Substitutions in a nanobody against an invasion associated locus B protein

A methionine on one strand of the target lies where all three binding loops of a nanobody converge. The target is an invasion associated locus B family protein from Frigidibacter, possibly a single domain of it. Nothing here is measured in a lab: the structures are computed, and each outcome reflects a model's assessment of the interface.

Target sequence: MPVIPTTLRAAILILACSTAAPAQEAADPPQPQPPLWIIACSNETDPDELLCEVSQSIVMTAQNGQSQRVATLSFARAAGQADTQAFLALPLEVSLTEQAQIAVDGTERATFAWQSCDSSSCYATADVDEAWMAAMRAGTEMTAQFKARDQRDVSFAFQLRDFLRTEQMLP

Starting nanobody: QVQLAESGGGLVQPGGSLRLSCSASGGTSNILVMGWYRQAPGKQRELVASIWLFLGGDTNYADSVKGRFTISRDNVEKRVYLEMNNLKPEDTAVYYCNAEDLDDSYWGQGTQVTVSS

Predicted complex (target, then binder):
Amino acid sequence: MPVIPTTLRAAILILACSTAAPAQEAADPPQPQPPLWIIACSNETDPDELLCEVSQSIVMTAQNGQSQRVATLSFARAAGQADTQAFLALPLEVSLTEQAQIAVDGTERATFAWQSCDSSSCYATADVDEAWMAAMRAGTEMTAQFKARDQRDVSFAFQLRDFLRTEQMLP
Amino acid sequence: QVQLAESGGGLVQPGGSLRLSCSASGGTSNILVMGWYRQAPGKQRELVASIWLFLGGDTNYADSVKGRFTISRDNVEKRVYLEMNNLKPEDTAVYYCNAEDLDDSYWGQGTQVTVSS
């Protein structure tokens, strides 16, 4: 009577094979990751001059599920111009009595001058010199440091991964 | 290390009021959000109220406490307060202070609030 033990164990193995979830997981392709740097171009400011911009934003999602964009750093260049200008958008309630500082991999590279605040952000600008641009092309991390209205020293980190490739798309 | 200290808990009769305080110390420079959570016996920890320390001081409240509780901050002393009015027995819980930066979330040890006749 050799049929019962073999067929019973084969039936168990058939049930185990019907739960082949790993094969279903292997069928799914990896999800594309969002780009770290976003490039956009427009001639809305001057119809005769294309302005292109690369940017990175930092978004925080709190434990309560609320999300807020807490910073955006942008670099803009117009077609036919060599100069690059930087723009920094920071949260409301920053101290405007001290300027924001930029460092690449721990070395200070620039100081931002405050321009204005609106209902969502405070904005600052800086010119990008050759040393700062070279540091960003070769670097890993760029930090913005500023004071909050309550006098805390705050630091946000931007990642320089893919900056070189994306910056090369500027005119 | 961020360290959070709660105070102001206690026993109060229904309809009464309490004010909780939370102070933050240590590496607090990058804290963006603070708030209060509570946990009643046998229940999950739940949001009570939160406040952003930037972005105009935006607040968020659990539906069960809207109109009765108010979260606020003291920018000079780096404190966050929870004003609790018209307290009910269902508000009985351990209340925890929470603080968050971009990378981490920090918790106090908790303070007991008991609303009982």

Numbering runs sequentially along each chain, without an antibody scheme. The methionine is target M60, touched by binder L32 in CDR1, W52 in CDR2 and L102 in CDR3. Next to it runs a polar stretch of the target containing Q63, N64, Q66 and Q68. Elsewhere, binder F54 rests against target P91, F146 and A148, and CDR1 forms hydrogen bonds with target R152, D153 and S155. Each variant is built on the best design so far, called the template, and compared with it. Substitutions always refer to the binder.

T28K+S50F+W52G ranks far worse than the starting template. In CDR2, S50 hydrogen-bonds to target N64, while W52 covers target M60, A62 and Q68 and bonds to Q66. T28 in CDR1 only grazes target R152. The model cannot place the variant reliably. Losing both a hydroxyl and a broad ring is a plausible cause, though the substitutions cannot be judged separately.

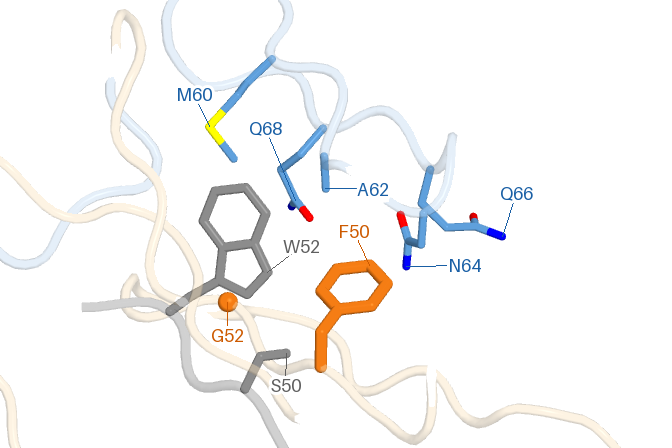
W52G and S50F near target M60, A62, N64, Q66 and Q68, with old side chains gray, new ones orange and target residues blue. In every panel, a dashed line is a polar contact in that particular model; a bond that most other predictions lack is treated as absent in the text.

S29T, in CDR1, ranks worse. Threonine keeps the bond from its backbone to target R152, but merely leans against D153, whose backbone the serine hydrogen-bonds to. Binder F54 also loses target F146. The added methyl group may make it harder to aim the hydroxyl at the strand.

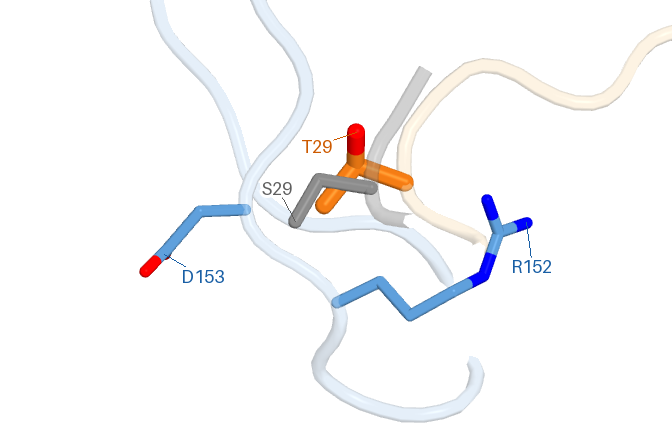
S29T beside target R152 and D153.

S29T+S105D also falls below the template. Position 29 again loses its bond to target D153. In CDR3, the aspartate keeps the serine's contact with target Q63 and adds a hydrogen bond, but that does not rescue the variant.

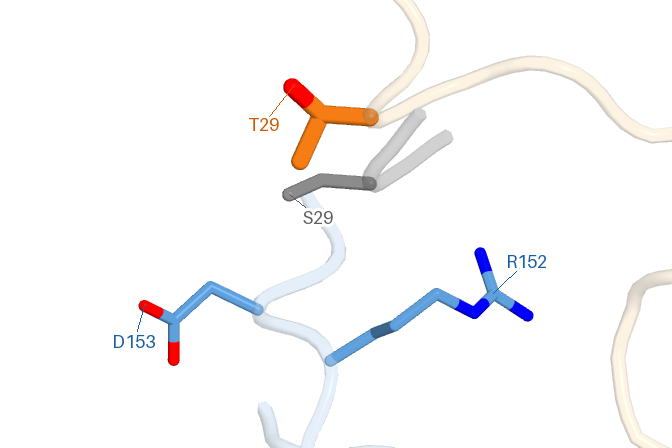
S29T in the double variant, with target R152 and D153.

For I31L+W52Y+F54W, the ranking drops steeply. In the template, the backbone of I31 in CDR1 bonds to target R152, W52 spans M60 through Q68, and F54 in CDR2 sits among P91, E93, F146, A148 and R152. No trustworthy complex emerges for the variant. Each substitution keeps the chemical class but changes shape, which suggests that class alone is not enough for at least one position.

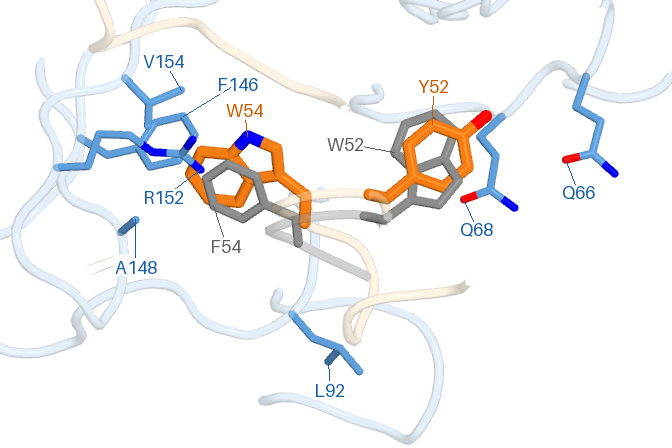
F54W and W52Y with target Q66, Q68, L92, F146, A148, R152 and V154.

V33I+F54E ranks about level with the template. Isoleucine in CDR1 reaches target A62, which valine only brushes. Glutamate gives up the phenylalanine's contacts with target F146 and A148 but keeps P91, forms a salt bridge with R152, and makes a backbone-to-backbone hydrogen bond with L92. Polar gains may offset the lost nonpolar contact, so a ring at 54 appears dispensable.

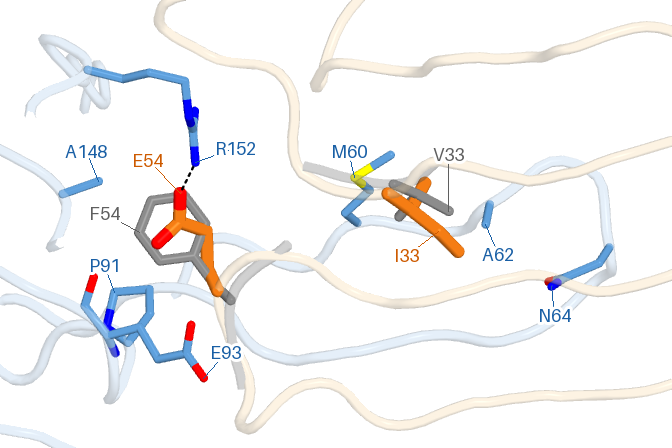
F54E and V33I among target M60, A62, N64, P91, E93, A148 and R152.

L53E+G57E+D58Q, all in CDR2, leaves the ranking essentially unchanged. Positions 53 and 57 skim target E93 before and after. Glutamine at 58 turns a faint contact with target Q68 into a hydrogen bond, while binder F54 loses E93. These positions seem peripheral enough to accept changes in charge.

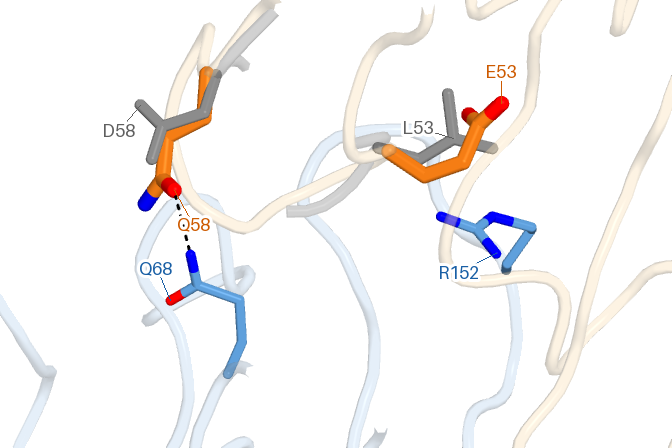
L53E and D58Q with target Q68 and R152.

L55F ranks better and becomes the template. The CDR2 leucine touches target Q68 and P91, and phenylalanine keeps both while extending to R69 and V70. Binder N75 also gains contact with target D150, and binder E100 with M60. The larger, flat ring probably covers nonpolar surface that leucine leaves exposed.

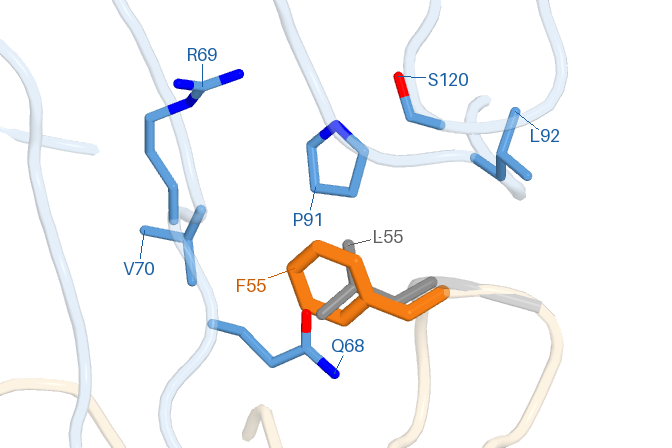
L55F with target Q68, R69, V70, P91, L92 and S120.

F55T+G56Y+D103W ranks far below this new template. Threonine abandons the ring's contacts with target Q68, R69, V70 and P91. Both it and the tyrosine, which replaces a glycine near target L92 and E93, only graze target S119. Position 103 in CDR3 has no lasting contact in either form, and binder Y37 loses its bond to target N64. Shrinking 55 is a likely contributor, although bulk at 56 could also disturb the loop.

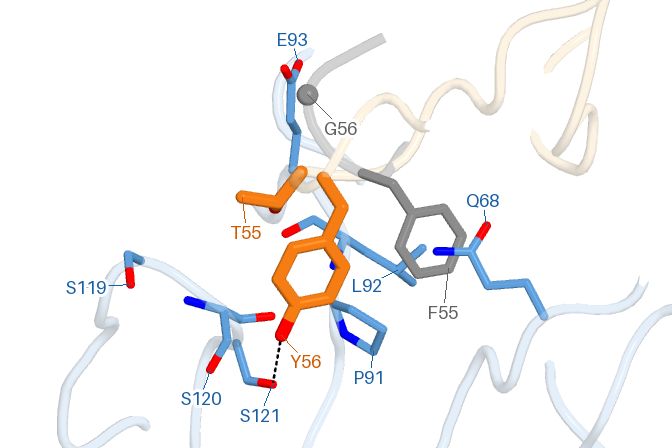
F55T and G56Y with target Q68, P91, L92, E93, S119, S120 and S121.

With G56A+L102D+S105D, the design ranks much worse. In the template, G56 lies just beside target L92 and E93, S105 touches Q63, and L102 sits in a hydrophobic patch of I58, M60 and F156. The variant's placement is too uncertain to read contacts from. Burying a carboxylate on that patch would be costly, making L102D the leading suspect, though it is not tested alone.

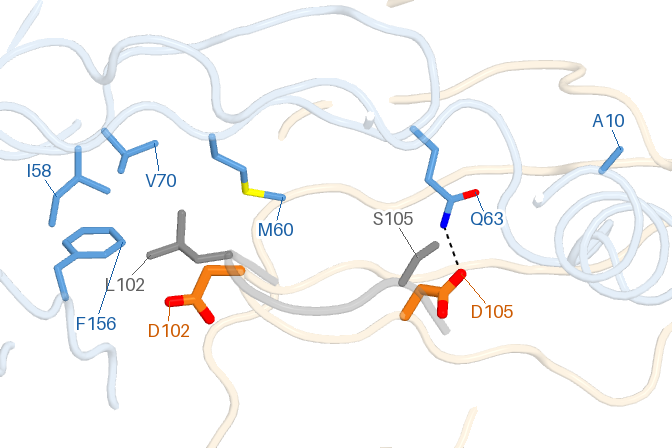
L102D and S105D with target A10, I58, M60, Q63, V70 and F156.

W52G+S105W ranks far worse. Glycine removes the ring that covers target M60, A62, Q66 and Q68, while tryptophan replaces a small residue beside Q63. The model settles on no dependable arrangement. Every variant that replaces W52 fares this way, which points to its importance, although each carries other substitutions.

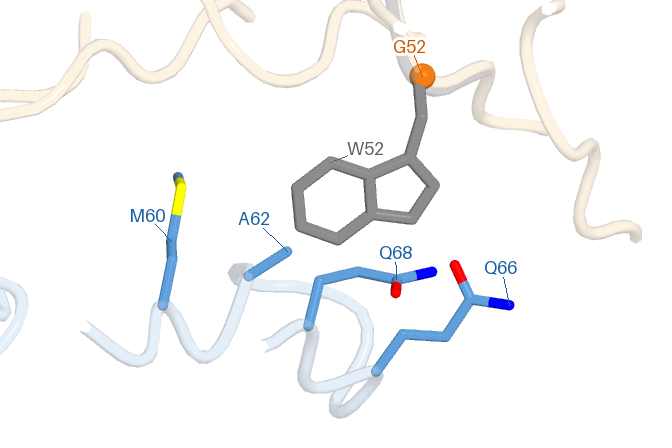
W52G with target M60, A62, Q66 and Q68, the variant laid onto the earlier design's pose.

E100G, in CDR3, ranks worse. Glutamate lies along target M60, A62 and Q63 and hydrogen-bonds to the Q63 backbone, whereas glycine retains only a faint touch on M60. Binder V33, Y37 and N98 pick up contacts with target A62 or Q63, but binder N60 loses Q66 and T28 loses a bond to R152. The neighbors apparently cannot replace the glutamate's reach and hydrogen bond.

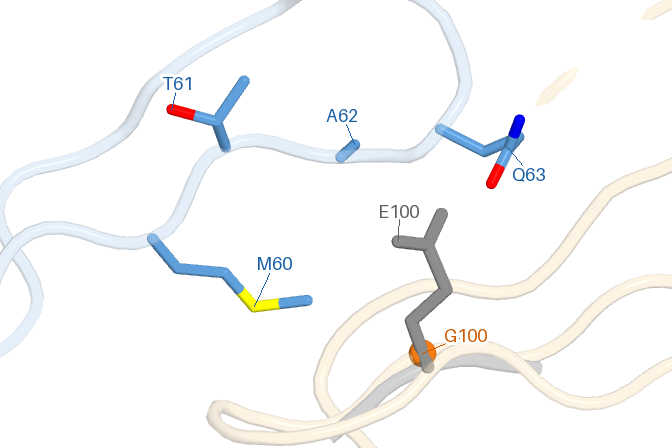
E100G beside target M60, T61, A62 and Q63.

F54L+S105A ranks better, and both substitutions enter the template. Leucine keeps target P91 and E93, trades F146 and A148 for V154, and makes the backbone bond with L92 also seen with glutamate. Alanine touches target Q63 as serine does. A few contacts disappear elsewhere, including that of binder F55 with target R69. A smaller residue at 54 may let the loop backbone approach L92, but the gain belongs to the pair.

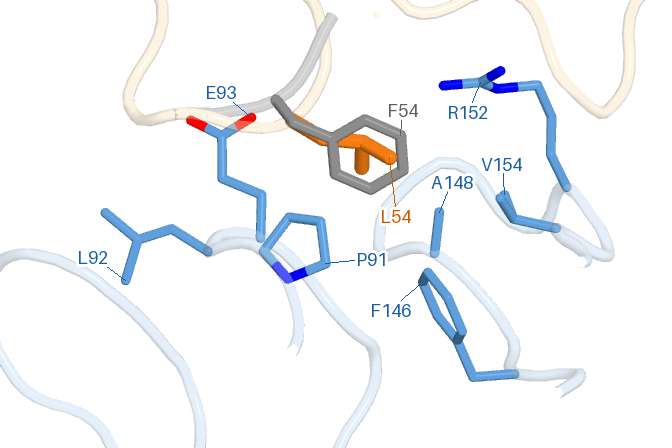
F54L with target P91, L92, E93, F146, A148, R152 and V154.

N30F+D101Y brings a large fall in ranking. N30 in CDR1 hydrogen-bonds to the backbone of target S155, which a phenyl ring cannot do. The nanobody moves, and F30 lands among target P91, E93, V94, F146, A148 and V154. Position 101 in CDR3 goes from grazing target M60 to grazing R152. Binder T28 and S29 gain bonds to target D150, but I31 loses R152, L32 loses F156 and Y37 loses N64. The new contacts seem a poor exchange for the original alignment.

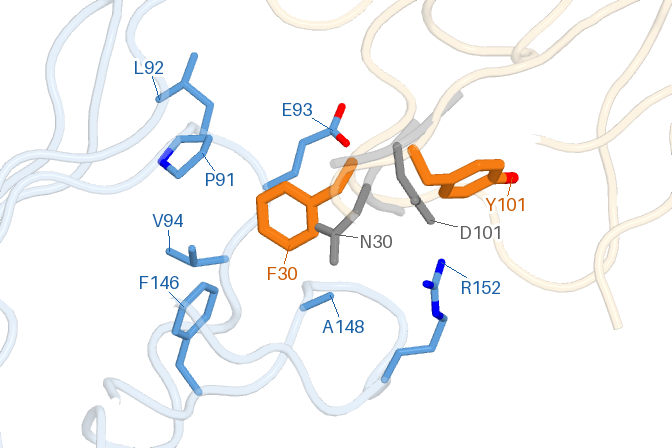
N30F and D101Y with target P91, L92, E93, V94, F146, A148 and R152, the old binder laid onto the new pose.

D104N makes no real difference to the ranking and is not kept. Neither residue at this CDR3 position holds a steady contact with the target, so removing the charge probably matters little.

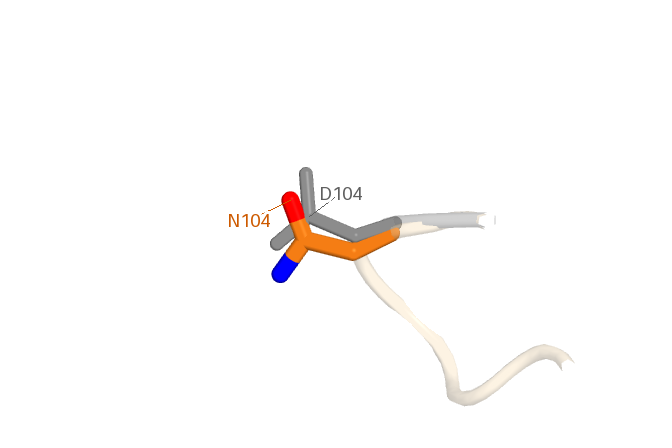
D104N, the old binder laid onto the new pose, with no target residue close enough to draw.

S50T+L53K+E100R ranks far worse. The template's S50 bonds to target N64, L53 lies loosely near E93 and R152, and E100 bonds to the Q63 backbone. The variant yields no reliable docking. Arginine cannot accept a hydrogen bond as glutamate does, and threonine may crowd N64, but the responsible substitution is not isolated.

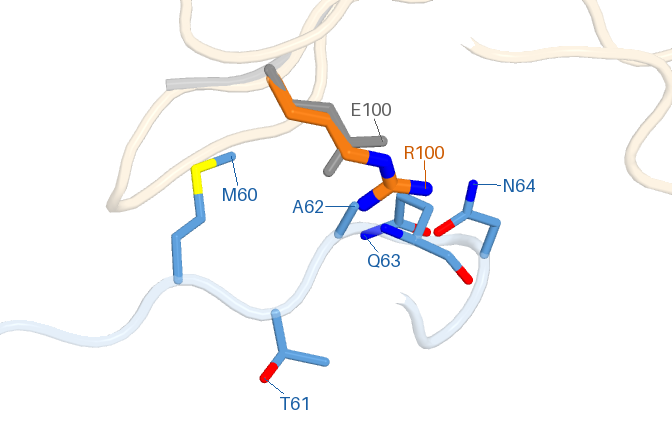
E100R with target M60, T61, A62, Q63 and N64, the variant laid onto the earlier design's pose.

M34E+D58K+D104N ranks better and is adopted as the template. Positions 34 in CDR1 and 104 have no stable target contact before or after, and lysine at 58 gives up the hydrogen bond that aspartate makes to target Q68 in the template. Elsewhere, binder V33 gains target M60, L54 trades E93 for F146, and the G56 backbone bonds to E93. Binder R73 loses its salt bridge to E93, and K78 loses R152. The substituted residues' own contacts do not explain the gain, which may come from a subtle resettling of the loops.

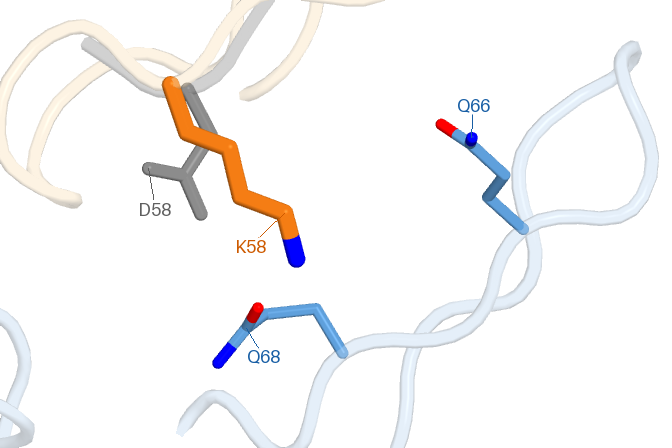
D58K near target Q66 and Q68.

L54W ranks much worse. Tryptophan keeps target P91 and F146 and adds E93, A148, V154 and F156, but the backbone bond with L92 is gone. Binder L32 loses target V70, V33 loses M60, and R73 loses a salt bridge with D150. The bulky ring probably props the loop away from the target, so touching more residues need not mean a better fit.

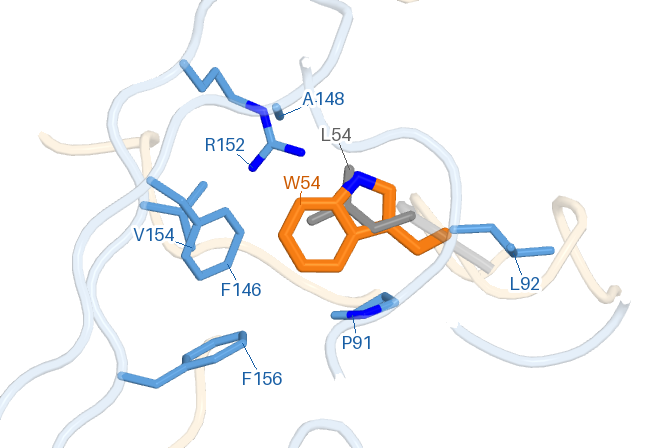
L54W with target P91, L92, F146, A148, R152, V154 and F156.

The best design carries M34E+F54L+L55F+D58K+D104N+S105A. It ranks far better than the starting nanobody, and its interface is predicted with confidence, although real binding remains untested.

Final nanobody: QVQLAESGGGLVQPGGSLRLSCSASGGTSNILVEGWYRQAPGKQRELVASIWLLFGGKTNYADSVKGRFTISRDNVEKRVYLEMNNLKPEDTAVYYCNAEDLDNAYWGQGTQVTVSS

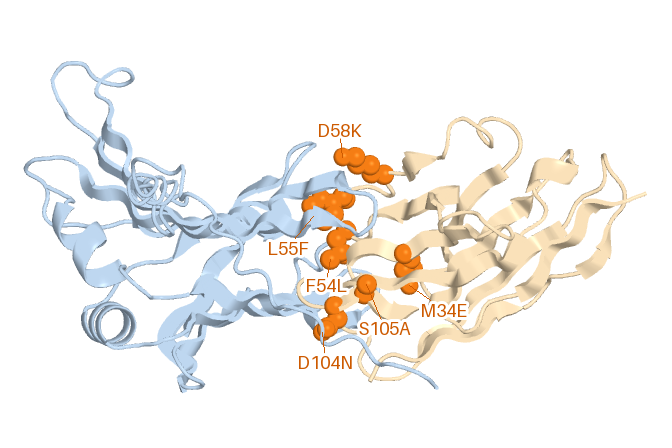
The final complex, with the target pale blue, the binder pale orange and side chains that differ from the start as orange spheres.

The predictions favor a hydrophobic center around target M60. Binder L32 and L102 cover it and F156, V33 and W52 extend the coverage to A62, and a phenylalanine at 55 spans Q68, V70 and P91. Position 54 does best in designs with leucine, which touches target P91 and F146 while its backbone bonds to L92.

Around that center, the predictions favor well-placed polar groups: binder S29, N30 and the I31 backbone along target R152 to S155, Y37 and S50 at N64, and E100 at Q63. Small residues accompany the best designs at binder 56 and 105, while 58 and 104 tolerate changes in charge. The clearest things to avoid are tryptophan at 54, threonine at 29 and glycine at 100. On the weaker evidence of combined substitutions, the predictions also disfavor replacing W52 or S50, shrinking F55, placing a ring at 30 or putting a charge at 102.